A tryptophan on a β-strand, flanked by other nonpolar side chains and with two acidic residues nearby, marked this site on the ribosomal silencing factor RsfS from Candidatus Tectomicrobia. The binder was a 124-residue nanobody (VHH), numbered here sequentially along its chain.

Target sequence: MLSIEEKTRICALAADSRKANGILVLDVGPLSSIADRFLICSGSSDRQVRAIADAIREELSKQGEKPLAVEGYDQGTWILIDCADLILHVFDDETREFYNLEHLWHQAAKIDVAGLSPAPVAGG

Starting nanobody: QVQLQESGGGLVQAGESLRLSCAASGGTFSSYSMGWFRQAPGKEREFVASINVFGVPMYAMDFVKGRFTISRDNSKNTLYLQMNSLKPEDTAVYYCAASTRPLADRDADDYDYWGQGTQVTVSS

A model of the two together, with the target as the first chain:
């Protein structure tokens, strides 16, 4: 069973391997009982969005972790991967900007992910 | 099991406003995506608006555009629908619904729990 730190890192690196835009991790536990963390990222097309989601699920599977649910995969505009204490939000760039989830959750602290370059939070 | 009770319906004249409320009990309100649906006599139930667990709203495009606002107050376990500039075609029974699916929006089949409905009647 992966710790939240290990799970976050694995998912962020998987998203990065598929060139996900603006990988952002939010500490939402103090604000909500839904999860401890959100990971938000985006891709430029529905194909890239699905590829990012596939990479995340594949890397988690290698560690023996299986998401509780995956929603929105077929549409490829907002894919949600529910990993219990971590929820992944993979948007296309346009949908990310429109819904602006990170603004809705602006009070959440941002978490740096070890192993990623300090990159700007593009698109949101 | 969550139980839902709508209130705030009534008889109003065209152009006036109403605010519907939906009180939730018996569950963790913040874990549900919430929706408003309506059904006029002799018609099928139709989507009005939803707001998911992440606070993202969605509206039925043509008949609620700019007139209706959905919101939720998780501290009061209450869902709201502010209806402005009411028209006679808004006359219907309005239903509150809750879904365990985090991205539930316009599809009524995704909603697991339903209120009894509140009548809204708009006269000219």
């Amino acid at each position: 069973m992966l710790s939240i730190e290990e799970k976050t890192r694995i998912c962020a690196l998987a998203a990065d391997s598929r060139k996900a835009n603006g990988i952002l991790v939010l500490d939402v536990g103090p604000l909500s009982s839904i999860a401890d963390r959100f990971l938000i990222c985006s891709g430029s097309s529905d194909r890239q969005v699905r590829a990012i989601a596939d990479a995340i699920r594949e890397e988690l599977s290698k560690q023996g972790e299986k998401p509780l649910a995956v929603e929105g995969y077929d549409q490829g505009t907002w894919i949600l991967i529910d990993c219990a204490d971590l929820i992944l939000h993979v948007f296309d760039d346009e949908t990310r900007e429109f819904y602006n989830l990170e603004h809705l959750w602006h009070q959440a602290a941002k978490i740096d992910v070890a192993g990623l370059s300090p990159a700007p939070v593009a698109g949101g | 099991q969550v139980q839902l009770q709508e209130s705030g319906g009534g008889l109003v004249q065209a152009g006036e406003s109403l605010r519907l409320s939906c009180a939730a009990s018996g569950g963790t309100f913040s874990s549900y995506s919430m929706g408003w649906f309506r059904q006029a006599p002799g018609k099928e139930r139709e989507f009005v608006a939803s707001i998911n667990v992440f606070g993202v709203p969605m509206y039925a495009m043509d008949f609620v555009k700019g007139r209706f606002t959905i919101s939720r107050d998780n501290s009061k376990n209450t869902l709201y629908l502010q209806m402005n500039s009411l028209k006679p075609e808004d006359t219907a029974v309005y239903y509150c619904a809750a879904s365990t699916r985090p991205l539930a929006d316009r599809d009524a089949d995704d909603y697991d729990y339903w209120g009894q409905g509140t009548q809204v009647t708009v006269s000219s």

All structures and outcomes below were computed, and none was measured. Each variant was compared with its parent, the best design up to that point.

In the starting model, the binder's CDR2 placed Phe54 among target residues Ile34, Phe38, Trp78, Leu80, Ile87 and His89, with a backbone hydrogen bond to Trp105. Its neighbour Val56 lay against the target's Trp78 and Tyr99. From CDR3, Pro102 and Leu103 both met the target's Glu71 and Leu80, and Leu103 also reached Trp78.

## Thr28Ser and Leu103Val

The variant with Thr28Ser and Leu103Val behaved as a severely compromised binder in the prediction, with no reliable docking position. Thr28, in CDR1, had made no lasting contact, whereas Leu103 had rested on the target's Glu71, Trp78 and Leu80. Valine is shorter and branches nearer the backbone, so it may have fallen short of that surface, although the two replacements were not separated.

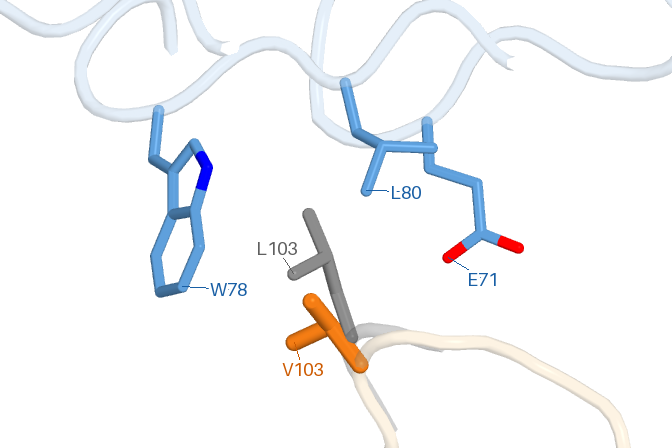
Leu103Val laid onto the parent's pose near Glu71, Trp78 and Leu80, with the old side chain gray, the new one orange and target residues blue. Each close-up shows one of several predicted models, with close polar atoms joined by dashes; only those that persist from model to model count as bonds in the text.

## Asn52Lys and Leu103Lys

With Asn52Lys and Leu103Lys included, the binder was expected to underperform the parent by a wide margin, and its placement became uncertain. Asn52 in CDR2 had only grazed the target's Trp78. Lysine at 103 might seem suited to the target's Glu71, but the leucine had also covered Trp78 and Leu80. Either new charge could have been costly beside those nonpolar groups.

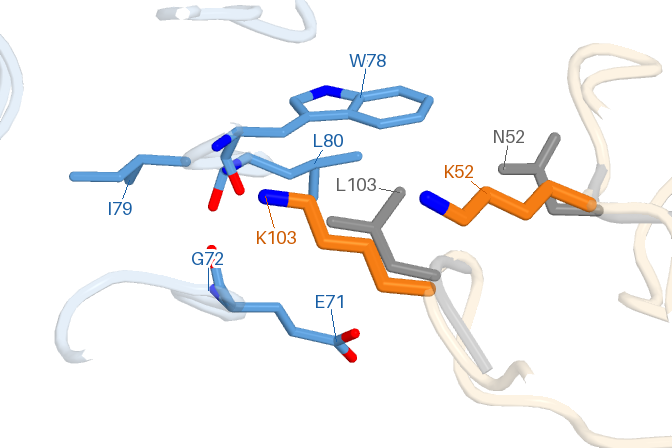
Leu103Lys and Asn52Lys laid onto the parent's pose, with target residues including Glu71, Trp78 and Leu80.

## Phe54Ile

Under Phe54Ile, predicted binding was far worse, and no dependable complex emerged. Isoleucine kept the hydrophobic character but lacked the broad, flat ring that had spanned the target's pocket from Phe38 to His89. Size and shape therefore seemed to matter here as well as hydrophobicity.

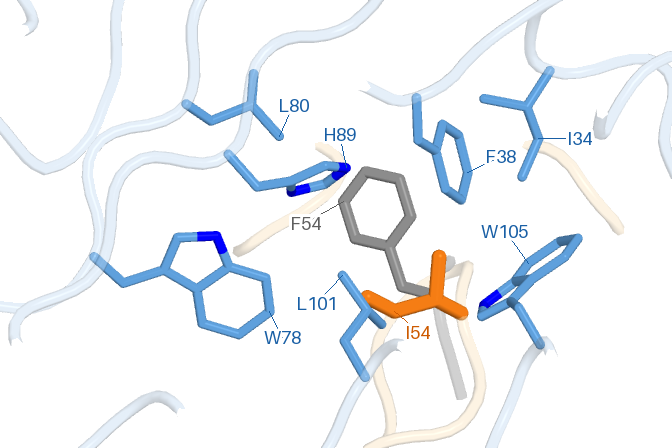
Phe54Ile laid onto the parent's pose among target residues including Phe38, Trp78, Leu80 and His89.

## Val56Met and Arg101His

Introducing Val56Met and Arg101His sharply lowered predicted affinity and left the binding mode unresolved. Val56 had fitted against the target's Trp78 and Tyr99, where a longer, more flexible methionine may have been crowded. Arg101 in CDR3 had only brushed the target's Glu71, but histidine would also have removed most of its positive charge. Either change could have been responsible.

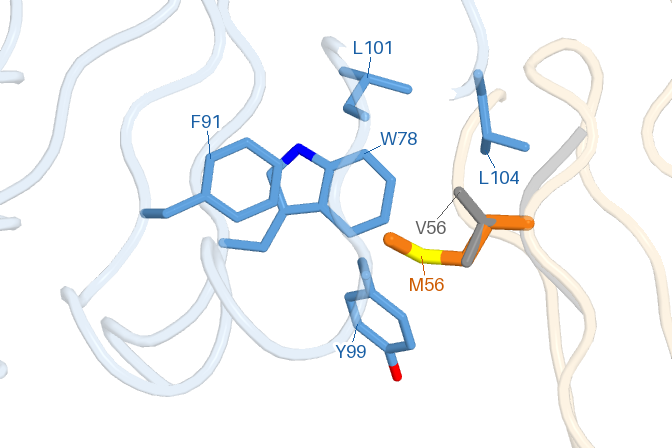
Val56Met laid onto the parent's pose near target residues including Trp78 and Tyr99.

## Asn52Leu

Asn52Leu greatly weakened modelled affinity, and the nanobody could not be placed with confidence. Asparagine's faint contact with the target's Trp78 did little to explain so large a loss. Since the lysine-containing variant had also fared badly, a small polar residue may have been needed to shape CDR2 or to fit a tight space.

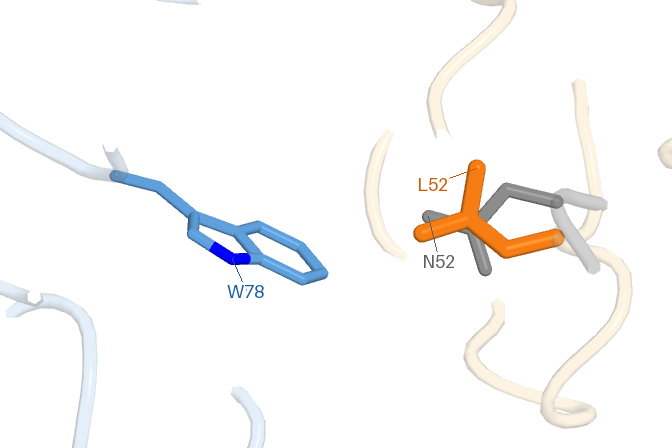
Asn52Leu beside the target's Trp78.

## Met58Leu

For Met58Leu, the computed direction of binding was essentially flat, and the parent was retained. Methionine in CDR2 had just reached the target's Tyr99, while leucine made no persistent contact. That peripheral touch apparently contributed little in this parent.

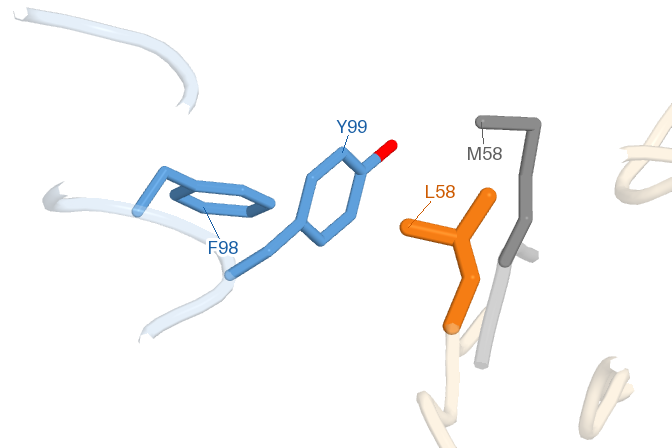
Met58Leu near the target's Phe98 and Tyr99.

## Asp107Pro

Variant Asp107Pro was predicted to behave about like the parent and was not carried forward. Neither residue at this CDR3 position held a contact with the target. The loop seemed to tolerate both the lost charge and proline's restricted backbone in this setting.

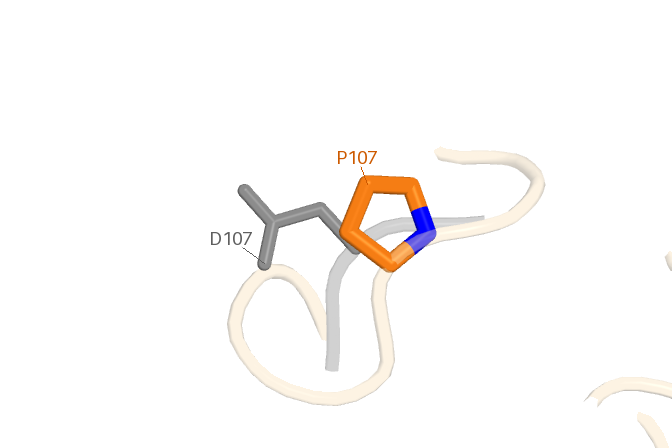
Asp107Pro, with no target residue close enough to be drawn.

## Pro57Leu and Arg101Lys

With Pro57Leu and Arg101Lys included, the binder was expected to outbind the parent, and it became the new parent. Leucine at 57 lost proline's slight contact with the target's Tyr99. Lysine at 101 kept the positive charge and skimmed the target's Glu71, much as arginine had. The contacts did not explain the gain, and this variant alone could not assign it to either replacement.

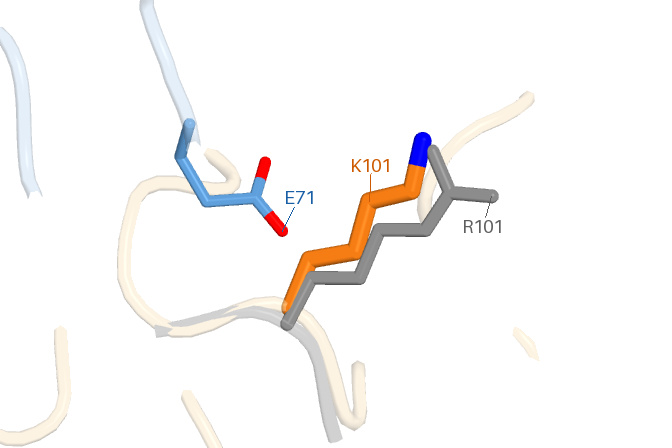
Arg101Lys beside the target's Glu71.

## Phe54Tyr

Under Phe54Tyr, computed binding was much worse, with no trustworthy pose. Tyrosine preserved the ring that had sat against the target's Phe38, Trp78, Leu80 and Ile87, adding only a hydroxyl. That group may have lacked room or a hydrogen-bonding partner. Together with the isoleucine result, this suggested a pocket closely matched to phenylalanine.

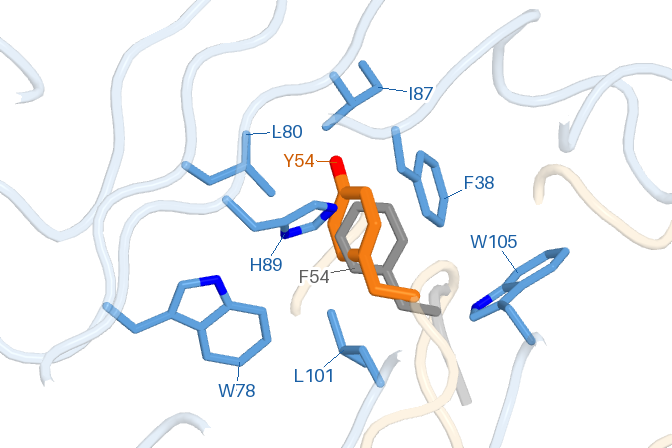
Phe54Tyr among target residues including Phe38, Trp78, Leu80, Ile87 and His89.

## Leu57Pro and Ala108Pro

Introducing Leu57Pro and Ala108Pro lowered predicted affinity, so the parent stayed. The first restored the original CDR2 residue, and the second put a proline into CDR3. Neither position had a stable target contact before or after, so any effect was probably indirect, perhaps through loop shape.

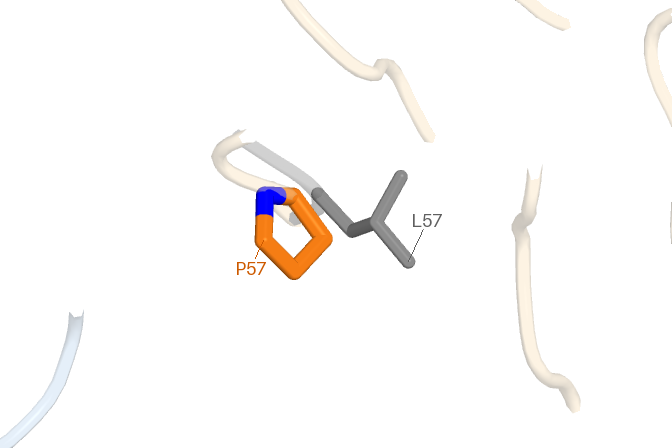
Leu57Pro, with no target residue near enough to be shown.

## Ala108Pro

Ala108Pro alone improved modelled affinity and was carried forward. Like alanine, proline stayed clear of the target, though it may have steadied CDR3 in a useful conformation. This variant differed from the previous one only at binder position 57, which attributed the earlier loss to Leu57Pro and supported keeping leucine there.

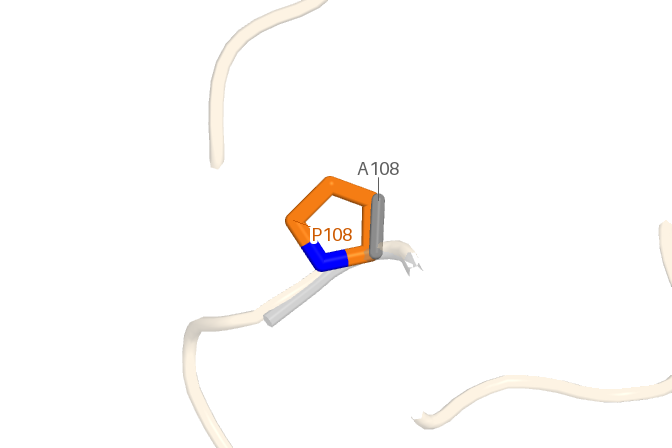
Ala108Pro, with no target residue within drawing range.

## Asp107Pro with Pro108 present

For Asp107Pro on the updated parent, the predicted direction of binding was downward, and it was dropped. Position 107 again made no steady contact with either side chain. The same replacement had been neutral earlier, but the parent had since gained Leu57, Lys101 and Pro108. Two consecutive prolines may have constrained CDR3 too much.

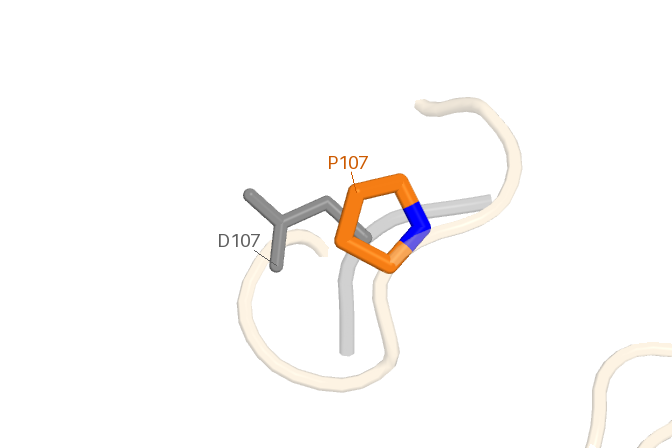
Asp107Pro in the updated parent, with no target residue close enough to be drawn.

## Phe54Tyr with Pro108 present

Variant Phe54Tyr again behaved as a badly compromised binder in the prediction and had no well-defined position on the target. In this parent, Phe54 no longer lay against the target's Ile34, but it kept its other pocket contacts and the backbone hydrogen bond to Trp105. The repeated result suggested that the pocket itself disfavored the hydroxyl.

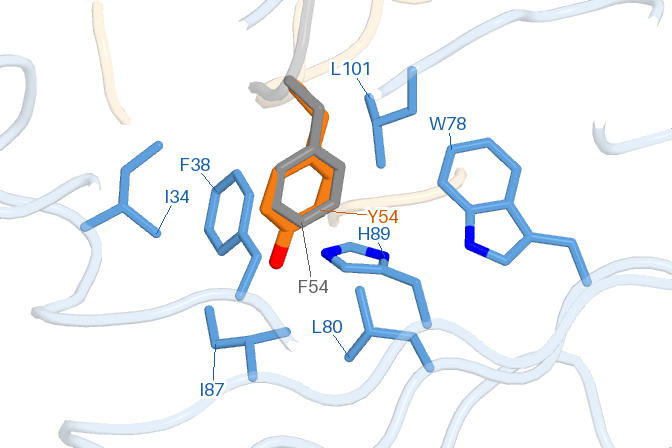
Phe54Tyr in the updated parent, with target residues including Ile34, Phe38, Trp78 and Leu80.

## Pro102Lys

With Pro102Lys included, the binder was expected to outbind the parent by a wide margin, and the replacement was kept. In this parent, proline had leaned only on the target's Glu71. Lysine made a backbone hydrogen bond with Glu71, lay along Leu80 and Ile87, and formed a salt bridge with Asp82.

Each part of the residue appeared to suit the target. Unlike proline, lysine has a backbone NH available for hydrogen bonding. Its hydrocarbon stem could also cover nonpolar surface while carrying a positive charge to the aspartate.

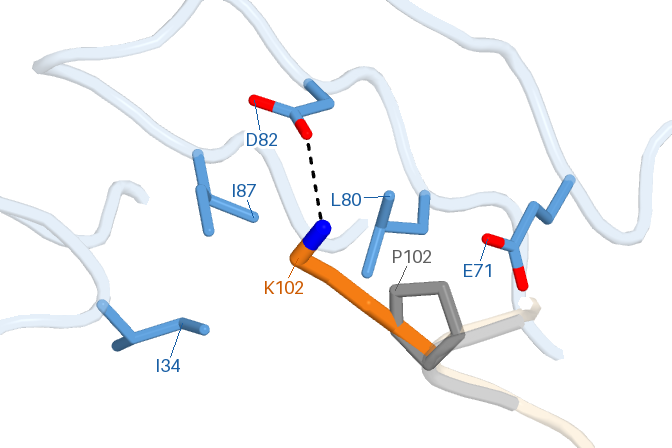
Pro102Lys with the target's Ile34, Glu71, Leu80, Asp82 and Ile87.

## Lys101Arg and Lys102Pro

Under Lys101Arg and Lys102Pro, predicted binding was far worse, and neither reversion was kept. Arg101 formed a salt bridge with the target's Glu71, which Lys101 had scarcely reached. Pro102, however, merely rested on Glu71, giving up the hydrogen bond, the contacts with Leu80 and Ile87, and the Asp82 salt bridge. Given the preceding variant, losing Lys102 was the likelier cause, and the new salt bridge did not make up for it.

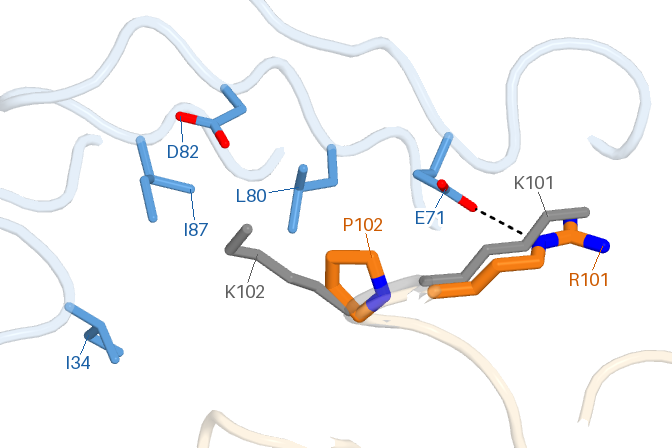
Lys102Pro and Lys101Arg with target residues including Glu71, Leu80, Asp82 and Ile87.

## The resulting design

The best design overall carried Pro57Leu, Arg101Lys, Pro102Lys and Ala108Pro. It was predicted to bind far better than the starting nanobody, with a confidently modelled interface.

Final nanobody: QVQLQESGGGLVQAGESLRLSCAASGGTFSSYSMGWFRQAPGKEREFVASINVFGVLMYAMDFVKGRFTISRDNSKNTLYLQMNSLKPEDTAVYYCAASTKKLADRDPDDYDYWGQGTQVTVSS

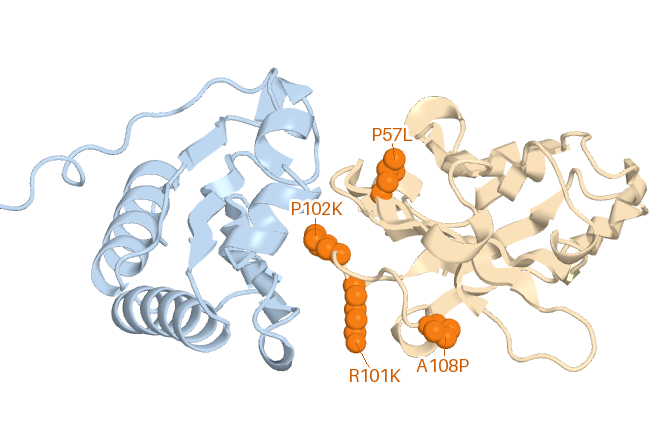
The whole final complex, with the target pale blue, the binder pale orange and the side chains that differ from the start as orange spheres.

## What the target wanted

The predictions favored a nonpolar core around the target's Trp78 and Leu80. Binder position 54 needed phenylalanine, which filled the pocket those residues shared with Phe38, Ile87 and His89 and made a backbone hydrogen bond with Trp105. Isoleucine and tyrosine were both strongly disfavored there. Binder Val56 covered Trp78 and Tyr99, while Leu103 covered Glu71, Trp78 and Leu80 and, in the final model, made a backbone hydrogen bond with Glu71. Both seemed best left unchanged, though their substitutes were tested only alongside other replacements. At the rim, binder Val53 met Ile34 and Met58 met Tyr99.

The largest predicted gain came from lysine at binder position 102, long enough to cross the target's Leu80 and Ile87 and pair with Asp82. Away from the direct contacts, the predictions favored binder Leu57 and Pro108. They argued against replacing Asn52 with a bulkier residue, returning proline to 57 or 102, or adding a proline at 107 beside Pro108.